User: The target is a DUF892 family protein from Rubrobacteraceae: MSDTQGLRRKLVEYVEYVRALEQNVLLQLDSLILNTRDPELAGIFRQHKEETRDQQRRLRERRTALGRGLGLSSARKDLAAIAAAQVKGVGDVLRPDKGVQNARDAFVTEHAEIAAYELLGRLAERAGDRETAEVARVNRAEEEAMAARIAENWDRFLDLDLREQGLGSRA

The starting nanobody, numbered sequentially along its chain, is: QLQLVESGGGLVQAGGSMRLSCAASGSISGLMMGWHRQAPGKQRELVAAIWDDRIDYDDSVKGRFTISRDNTKNTVYLQMNSLKVEDTAVYYCARMGPGIFGPHYWGQGTQVTVSS

Predicted structure:
Amino acid sequence: MSDTQGLRRKLVEYVEYVRALEQNVLLQLDSLILNTRDPELAGIFRQHKEETRDQQRRLRERRTALGRGLGLSSARKDLAAIAAAQVKGVGDVLRPDKGVQNARDAFVTEHAEIAAYELLGRLAERAGDRETAEVARVNRAEEEAMAARIAENWDRFLDLDLREQGLGSRA
Amino acid sequence: QLQLVESGGGLVQAGGSMRLSCAASGSISGLMMGWHRQAPGKQRELVAAIWDDRIDYDDSVKGRFTISRDNTKNTVYLQMNSLKVEDTAVYYCARMGPGIFGPHYWGQGTQVTVSS
Repeated sequence: MSDTQGLRRKLVEYVEYVRALEQNVLLQLDSLILNTRDPELAGIFRQHKEETRDQQRRLRERRTALGRGLGLSSARKDLAAIAAAQVKGVGDVLRPDKGVQNARDAFVTEHAEIAAYELLGRLAERAGDRETAEVARVNRAEEEAMAARIAENWDRFLDLDLREQGLGSRA
Repeated sequence: QLQLVESGGGLVQAGGSMRLSCAASGSISGLMMGWHRQAPGKQRELVAAIWDDRIDYDDSVKGRFTISRDNTKNTVYLQMNSLKVEDTAVYYCARMGPGIFGPHYWGQGTQVTVSS
């Protein structure tokens, strides 16, 4: 098997990994929108939900173009195992600091996605797949912009969290 | 482990109505619950979600679908009115993850088919 053919198989596997990552992020954005009581902050997550739908579409198009029947299974299990790890069930009802927690966790997740798209772009370049490299660049830029939107709102997330705990009334 | 069982799916004419039920094996009080759907060849997407006093609907179903819950029966409902062919999908009940790191738990799904 040539190095080029091996690189393309590796690229397909990593595209499938990133697709699975984005599907989980999409589902978690649904939860964040529902549990973010500040409409402007919820709007930031809702905007990013639409960006994530577009990222999924771009990745699906690249997966189709790269061909069926190449190396499909391993990356999905890693992400599924992460997704299956329960942080908490009933206990989330008893955690009043969700605003700060949500902002922190979303920011970390955006940076995990930035790293994933950085590596996808570099692998695509080595495999000679300029179109997948371009999708990685576009998707990474959207994740960087989202991380910036979160960071522009740290005080607003903190105010929301303190208000939910009865500590931050300003009105 | 919370078990979710959907029921109420089937064949219905466009313009018709259908009610889906999701029976949970334990308490759903305080949990984020939702209905998702997956049409052939598409990814699973949120239809409606309910938590505490908040409800969220996908834009494609606003005004037509209503999510509700009965905590004493540990059951979540989806009332679907003015059904369209585009609503054809497998509908899944979910206990939704509370944030980025919490997974969704899914039922087996129930098929809804809307004929023209």

Reply: Every structure and outcome here is a computed prediction, unverified by measurement.

User: Would swapping the binder's Ala49 to Met and Ile55 to Met strengthen its grip?

Reply: No, the predicted grip is far weaker. Both CDR2 residues originally just graze the target's Leu34, and the mutant has no reliable pose. There may be too little room for methionine.

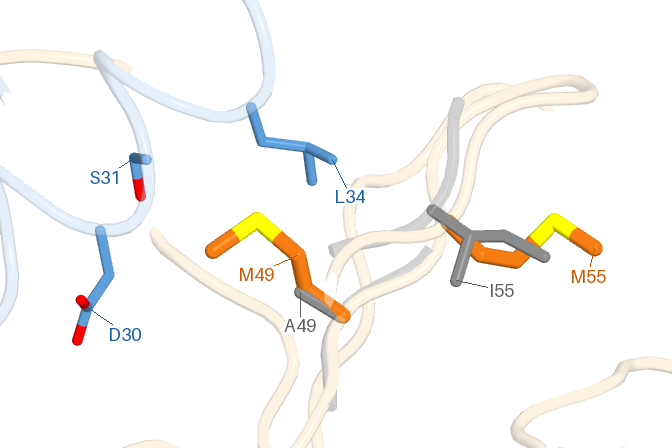
Ala49 to Met and Ile55 to Met are overlaid on the earlier pose, with old side chains gray, new ones orange and target Asp30, Ser31 and Leu34 blue. The close-ups each come from a single predicted structure, whose polar contacts are dashed; the text goes by what most predictions agree on, which may be fewer bonds.

User: Rate Gly30 to Lys with Gly99 to Met as positive, negative or null for affinity.

Reply: Strongly negative, most likely. Gly30 has no lasting contact, while Gly99 brushes the target's Gln28 and Ser31. The mutant cannot be placed confidently, perhaps because larger side chains crowd or reshape the loops.

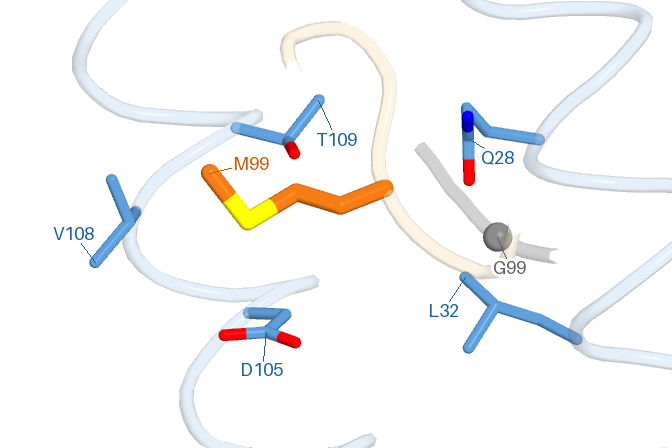
Gly99 to Met is shown with target Gln28, Leu32 and Asp105.

User: Would Asp58 to Gln with Ile100 to Lys hurt the grip?

Reply: Yes, predicted binding weakens greatly, leaving no dependable pose. In the baseline, Asp58 forms a salt bridge with the target's Arg53, and Ile100 nestles among target residues including Gln28, Leu32 and Ala106. Disturbing either site could be responsible.

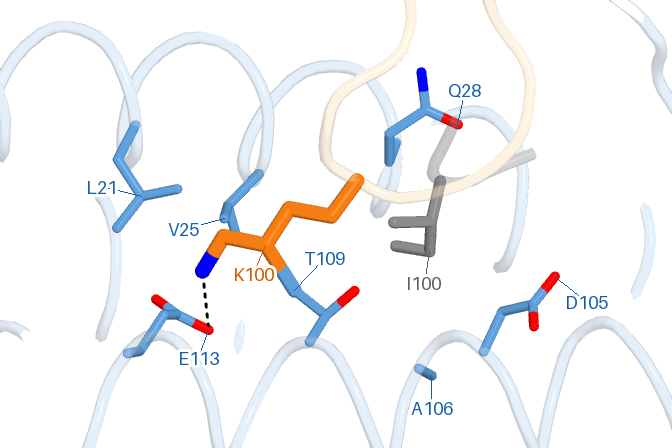
Ile100 to Lys is shown with target Gln28, Asp105 and Thr109.

User: Does Pro98 to Thr with Ile100 to Arg hurt binding?

Reply: No, it is predicted to help, and this mutant becomes the baseline. The pose shifts, and Arg100 trades isoleucine's broad packing for contact and a backbone hydrogen bond with the target's Asp105, whose charge may suit arginine. The binder's Phe101 leaves that aspartate, and Thr98 lacks proline's backbone bond to the target's Asn35, so the contacts explain the gain poorly.

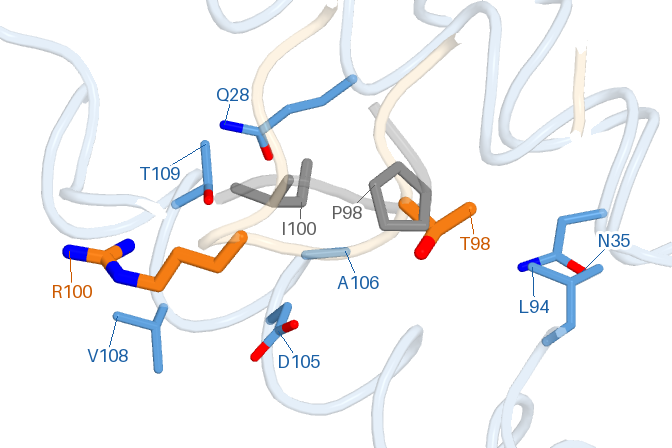
Pro98 to Thr and Ile100 to Arg appear with target Asn35 and Asp105.

User: Does Gly97 to Lys with Pro103 to Asp bring stronger binding than the baseline?

Reply: Yes, modelled binding is stronger, and both swaps carry forward. Lys97 keeps the backbone bond to the target's Ser31 and adds packing against its Leu27. Where proline had no steady partner, Asp103 forms a salt bridge with the target's Lys88. As the pose shifts, the binder's Arg100 and Gly102 gain backbone bonds to target Asn24 and Lys88 respectively. This anchoring of CDR3 seems to outweigh a lost bridge between binder Glu45 and target Arg53.

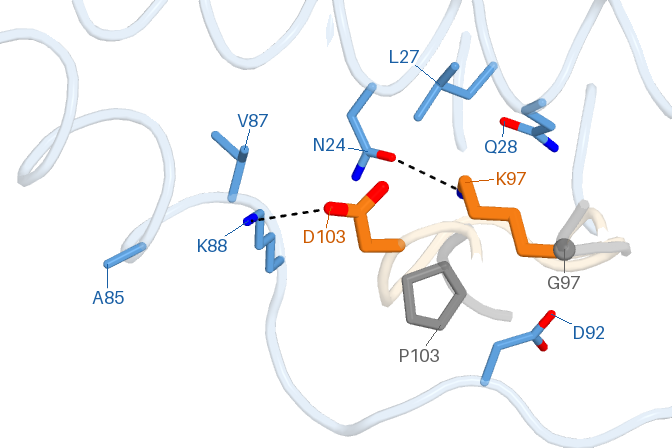
Gly97 to Lys and Pro103 to Asp appear with target Asn24, Leu27 and Lys88.

User: Tell me whether Met32 to Ser with Asp56 to Glu leaves binding better or worse.

Reply: Better, by prediction, making this the new baseline. Ser32 replaces methionine's packing on the target's Ser31, Leu34 and Asn35 with a hydrogen bond to Asn35. Glu56 keeps the salt bridge to the target's Arg46 and, probably through its extra length, also reaches Ile33 and Leu34. The binder's Ala49 now rests on that leucine too. Neither swap can be credited alone.

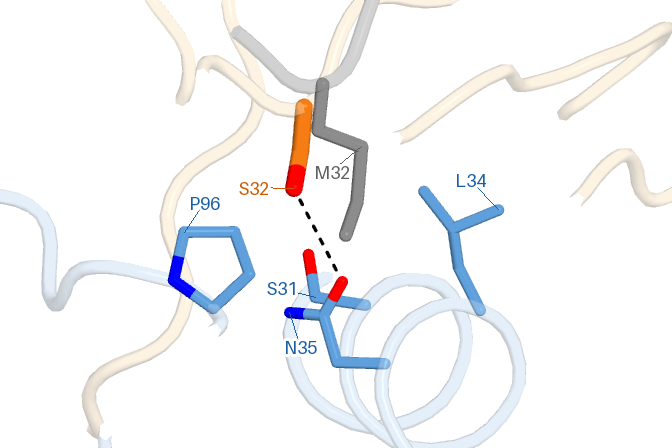
Met32 to Ser is shown with target Ser31, Leu34 and Asn35.

User: Would Ile50 to Met with Glu56 to Arg strengthen the grip?

Reply: No, the computed grip weakens sharply, and no convincing pose emerges. Ile50 only skims the target's Leu34, but Glu56 pairs with its Arg46. Arginine would plausibly turn that attraction into repulsion, though Met50 may contribute.

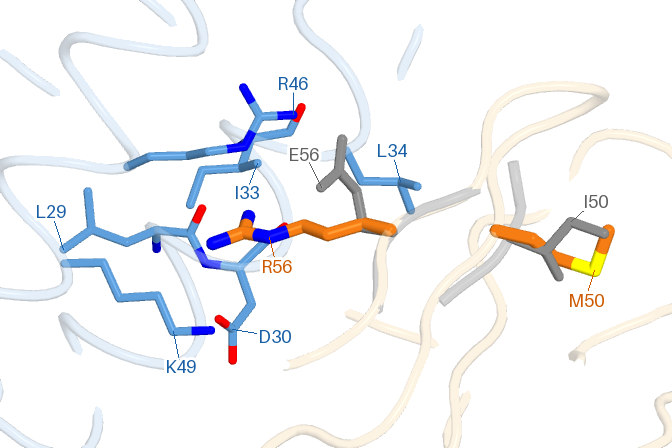
Ile50 to Met and Glu56 to Arg are overlaid on the earlier pose with target Leu34 and Arg46.

User: Rate Trp51 to Lys with Thr98 to Pro for affinity.

Reply: Negative, most likely. Trp51 covers the target's Leu34, Asn35 and Arg37. Lys51 keeps the leucine contact and bonds to the target's Asn35 and Asp97, while Pro98 packs on that aspartate instead of target Ser31. However, binder Asp52 loses its salt bridge to target Arg37, and binder Lys97 its hydrogen bond to target Asn24. The new contacts apparently fail to compensate.

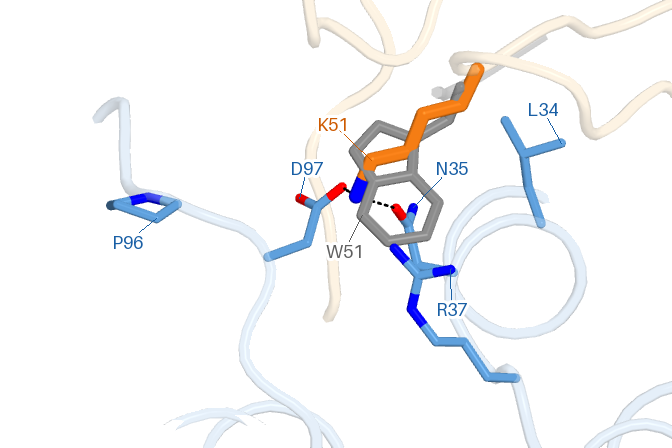
Trp51 to Lys is shown with target Leu34, Asn35, Arg37 and Asp97.

User: Would Lys97 to Tyr with Phe101 to Met hurt the grip?

Reply: Yes, binding is expected to weaken greatly. Tyr97 retains the backbone bond to the target's Ser31 but drops lysine's contacts with its Asn24 and Leu27. Met101, replacing a loosely engaged ring, reaches target Leu21 and Asn24, while binder Gly102 loses its backbone bond to target Lys88. CDR3 may therefore sit less securely.

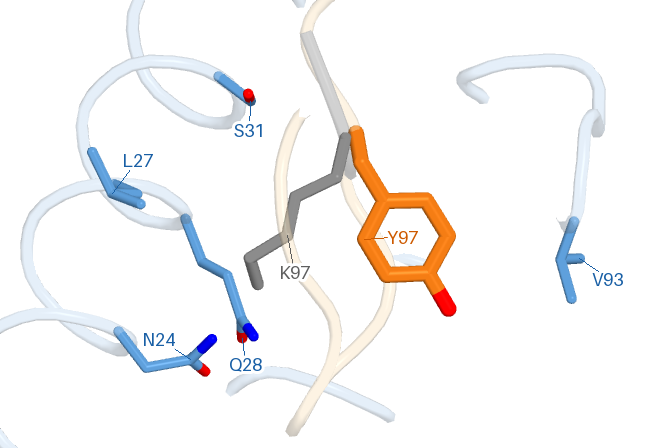
Lys97 to Tyr is shown with target Asn24, Leu27 and Ser31.

User: Does Arg54 to Asp with Phe101 to Trp hurt binding?

Reply: Yes, it badly hurts predicted binding, and the pose becomes uncertain. Arg54 hydrogen-bonds to the target's backbone at Ile33, Leu34 and Thr36, whereas Phe101 only brushes the target. Aspartate is short and cannot donate those bonds, a likely cause that this pair does not isolate.

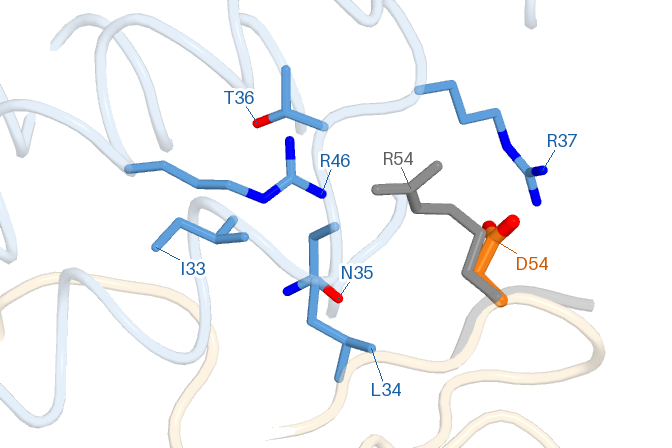
Arg54 to Asp is overlaid on the earlier pose with target Ile33, Leu34 and Thr36.

User: Does Thr98 to Asp with Arg100 to Ile bring stronger binding?

Reply: No, modelled binding is far weaker. Position 98 moves from the target's Ser31 to its Pro96. Ile100 exchanges arginine's contact in this baseline, target Val108, for broad packing around target Gln28, Leu32 and Ala106. Yet binder Lys97 and Gly102 lose their bonds to target Asn24 and Lys88, suggesting those anchors matter more than extra packing.

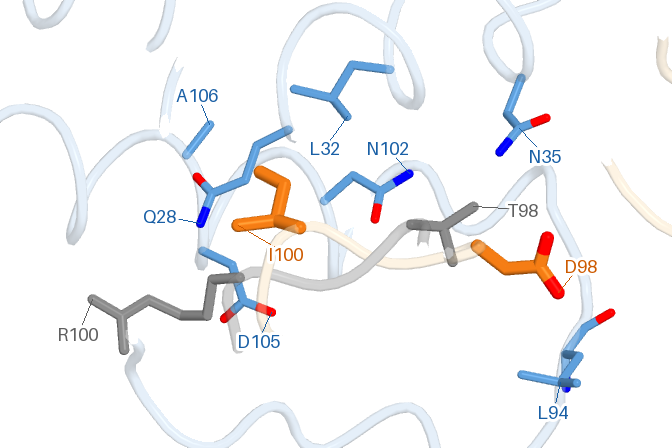
Thr98 to Asp and Arg100 to Ile appear with target Gln28, Leu32 and Asp105, the old binder overlaid on the new pose.

User: Tell me whether Gly99 to Ala with Gly102 to Lys binds better or worse than the baseline.

Reply: Far worse, by prediction. Position 99 hardly touches the target either way, but Lys102 loses glycine's backbone bonds to target Asn24 and Lys88. The pose shifts, and the binder's Lys97, Arg100 and Asp103 also shed contacts. Glycine may permit a loop shape that larger residues resist.

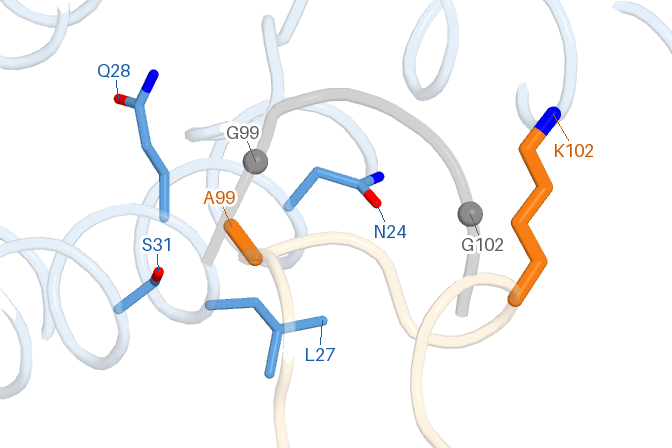
Gly99 to Ala and Gly102 to Lys appear with target Asn24 and Gln28, the old binder overlaid on the new pose.

User: Would Ser32 to Met with Trp51 to Ile strengthen the grip?

Reply: No, the predicted grip weakens. Met32 regains its earlier packing but gives up serine's hydrogen bond, and Ile51 reaches only the target's Leu34. Binder Asp52 loses its bridge to target Arg37, and binder Arg54 loses part of its hold on target Ile33 and Leu34. Tryptophan's broad ring may help position these neighbors.

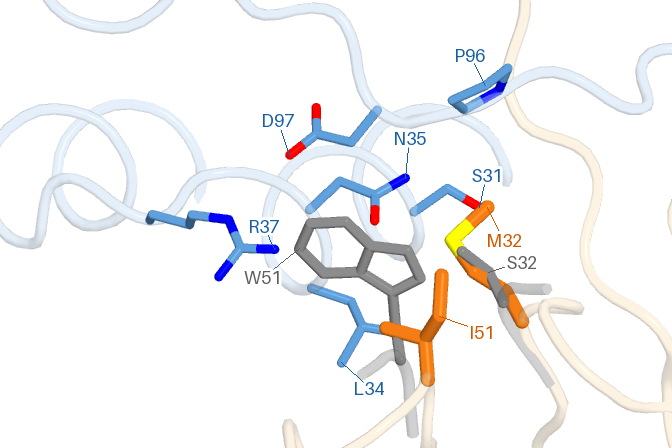
Ser32 to Met and Trp51 to Ile appear with target Leu34, Asn35 and Arg37.

User: Rate Glu56 to Leu with Phe101 to Trp for affinity.

Reply: Null, most likely, so the baseline stays. Leu56 still packs against the target's Ile33 and Leu34 without bridging to its Arg46. Trp101 rests on target Gly89, in a stretch that phenylalanine only grazed. The bridge seems dispensable if packing remains, unless tryptophan offsets its loss.

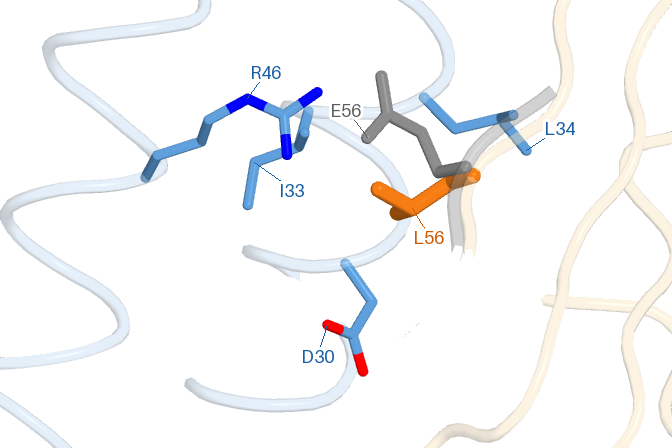
Glu56 to Leu is shown with target Ile33, Leu34 and Arg46.

User: Would Arg54 to Ser with Arg100 to Asn hurt the grip?

Reply: Yes, computed binding falls steeply, with no trustworthy pose. Serine is probably too short to reproduce Arg54's bonds to the target backbone, and asparagine may miss Arg100's contact with target Val108.

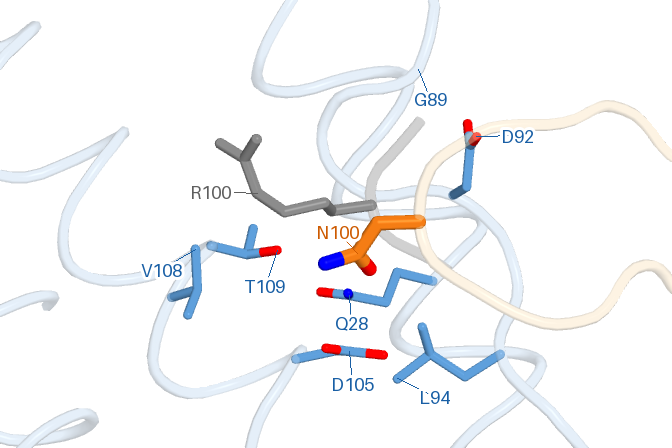
Arg100 to Asn is shown with target Asp105, Val108 and Thr109.

User: Does Arg54 to Met with Met96 to Asn hurt binding?

Reply: Yes, predicted binding suffers greatly, and placement is unreliable. Met54 offers length but lacks arginine's hydrogen-bond donors. Asn96 may also forfeit methionine's packing against the target's Asp30.

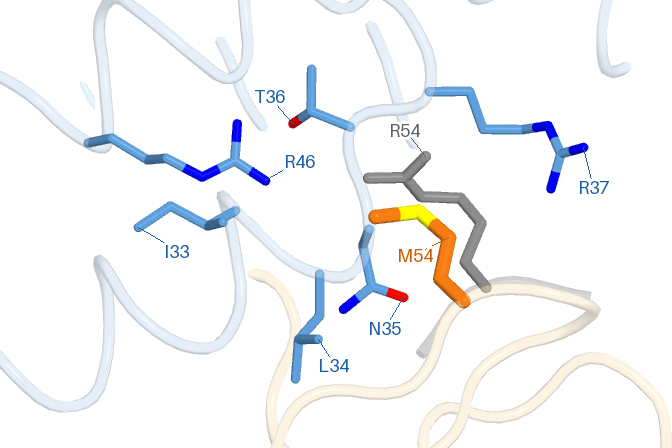
Arg54 to Met is shown with target Ile33, Leu34 and Thr36.

User: Does Ile50 to Trp with Arg54 to Tyr bring stronger binding?

Reply: No, modelled binding is much weaker, without a settled pose. Tyrosine is unlikely to match arginine's bonds to the target backbone, and a bulky tryptophan could distort CDR2 where Ile50 only grazes the target's Leu34.

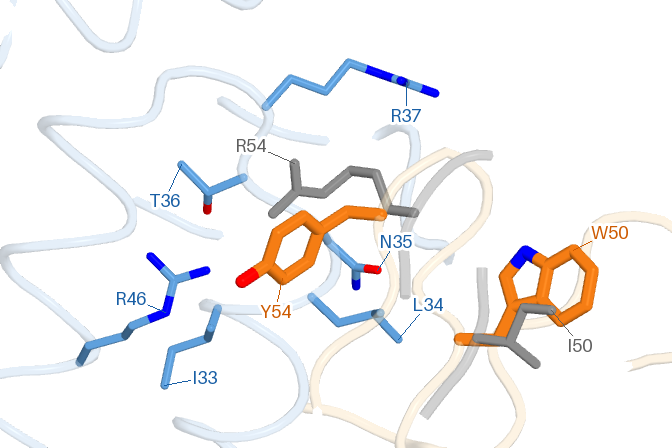
Ile50 to Trp and Arg54 to Tyr are overlaid on the earlier pose with target Leu34, Thr36 and Arg37.

User: Which design is best overall?

Reply: The one combining Met32 to Ser, Asp56 to Glu, Gly97 to Lys, Pro98 to Thr, Ile100 to Arg and Pro103 to Asp. It has a confidently modelled interface and is predicted to bind far better than the start: QLQLVESGGGLVQAGGSMRLSCAASGSISGLSMGWHRQAPGKQRELVAAIWDDRIEYDDSVKGRFTISRDNTKNTVYLQMNSLKVEDTAVYYCARMKTGRFGDHYWGQGTQVTVSS

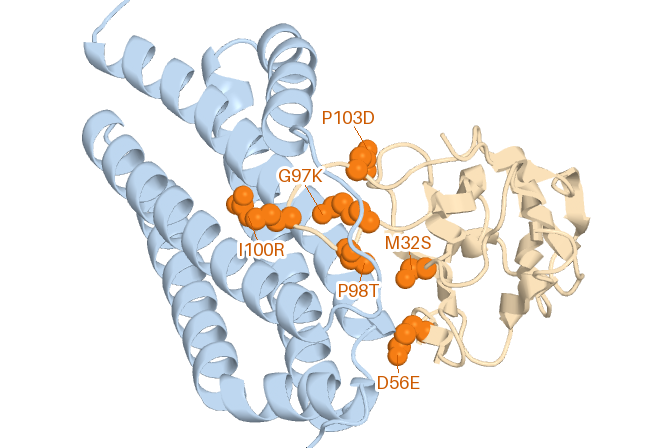
The final complex shows the target in pale blue, the binder in pale orange and the changed side chains as orange spheres.

User: What does this target want from a binder?

Reply: The predictions favor two anchored regions, although paired swaps leave individual roles inferred. Around the target's Ile33 to Arg37, they favor a binder with Arg54 donating hydrogen bonds to the backbone, a broad aromatic at 51 and a small polar residue at 32. Acidic binder residues meet the target's arginines: 52 and 53 pair with Arg37, 56 with Arg46, and 58 with Arg53. Leucine also appears tolerated at 56.

In CDR3, they favor Lys97 reaching target Asn24 and Leu27, Gly102 and Asp103 holding target Lys88, and Thr98 together with Arg100. They disfavor replacing the binder's Arg54 or Trp51, placing a positive charge at 56, enlarging its glycines at 99 and 102, and adding packing at the expense of CDR3's hydrogen bonds.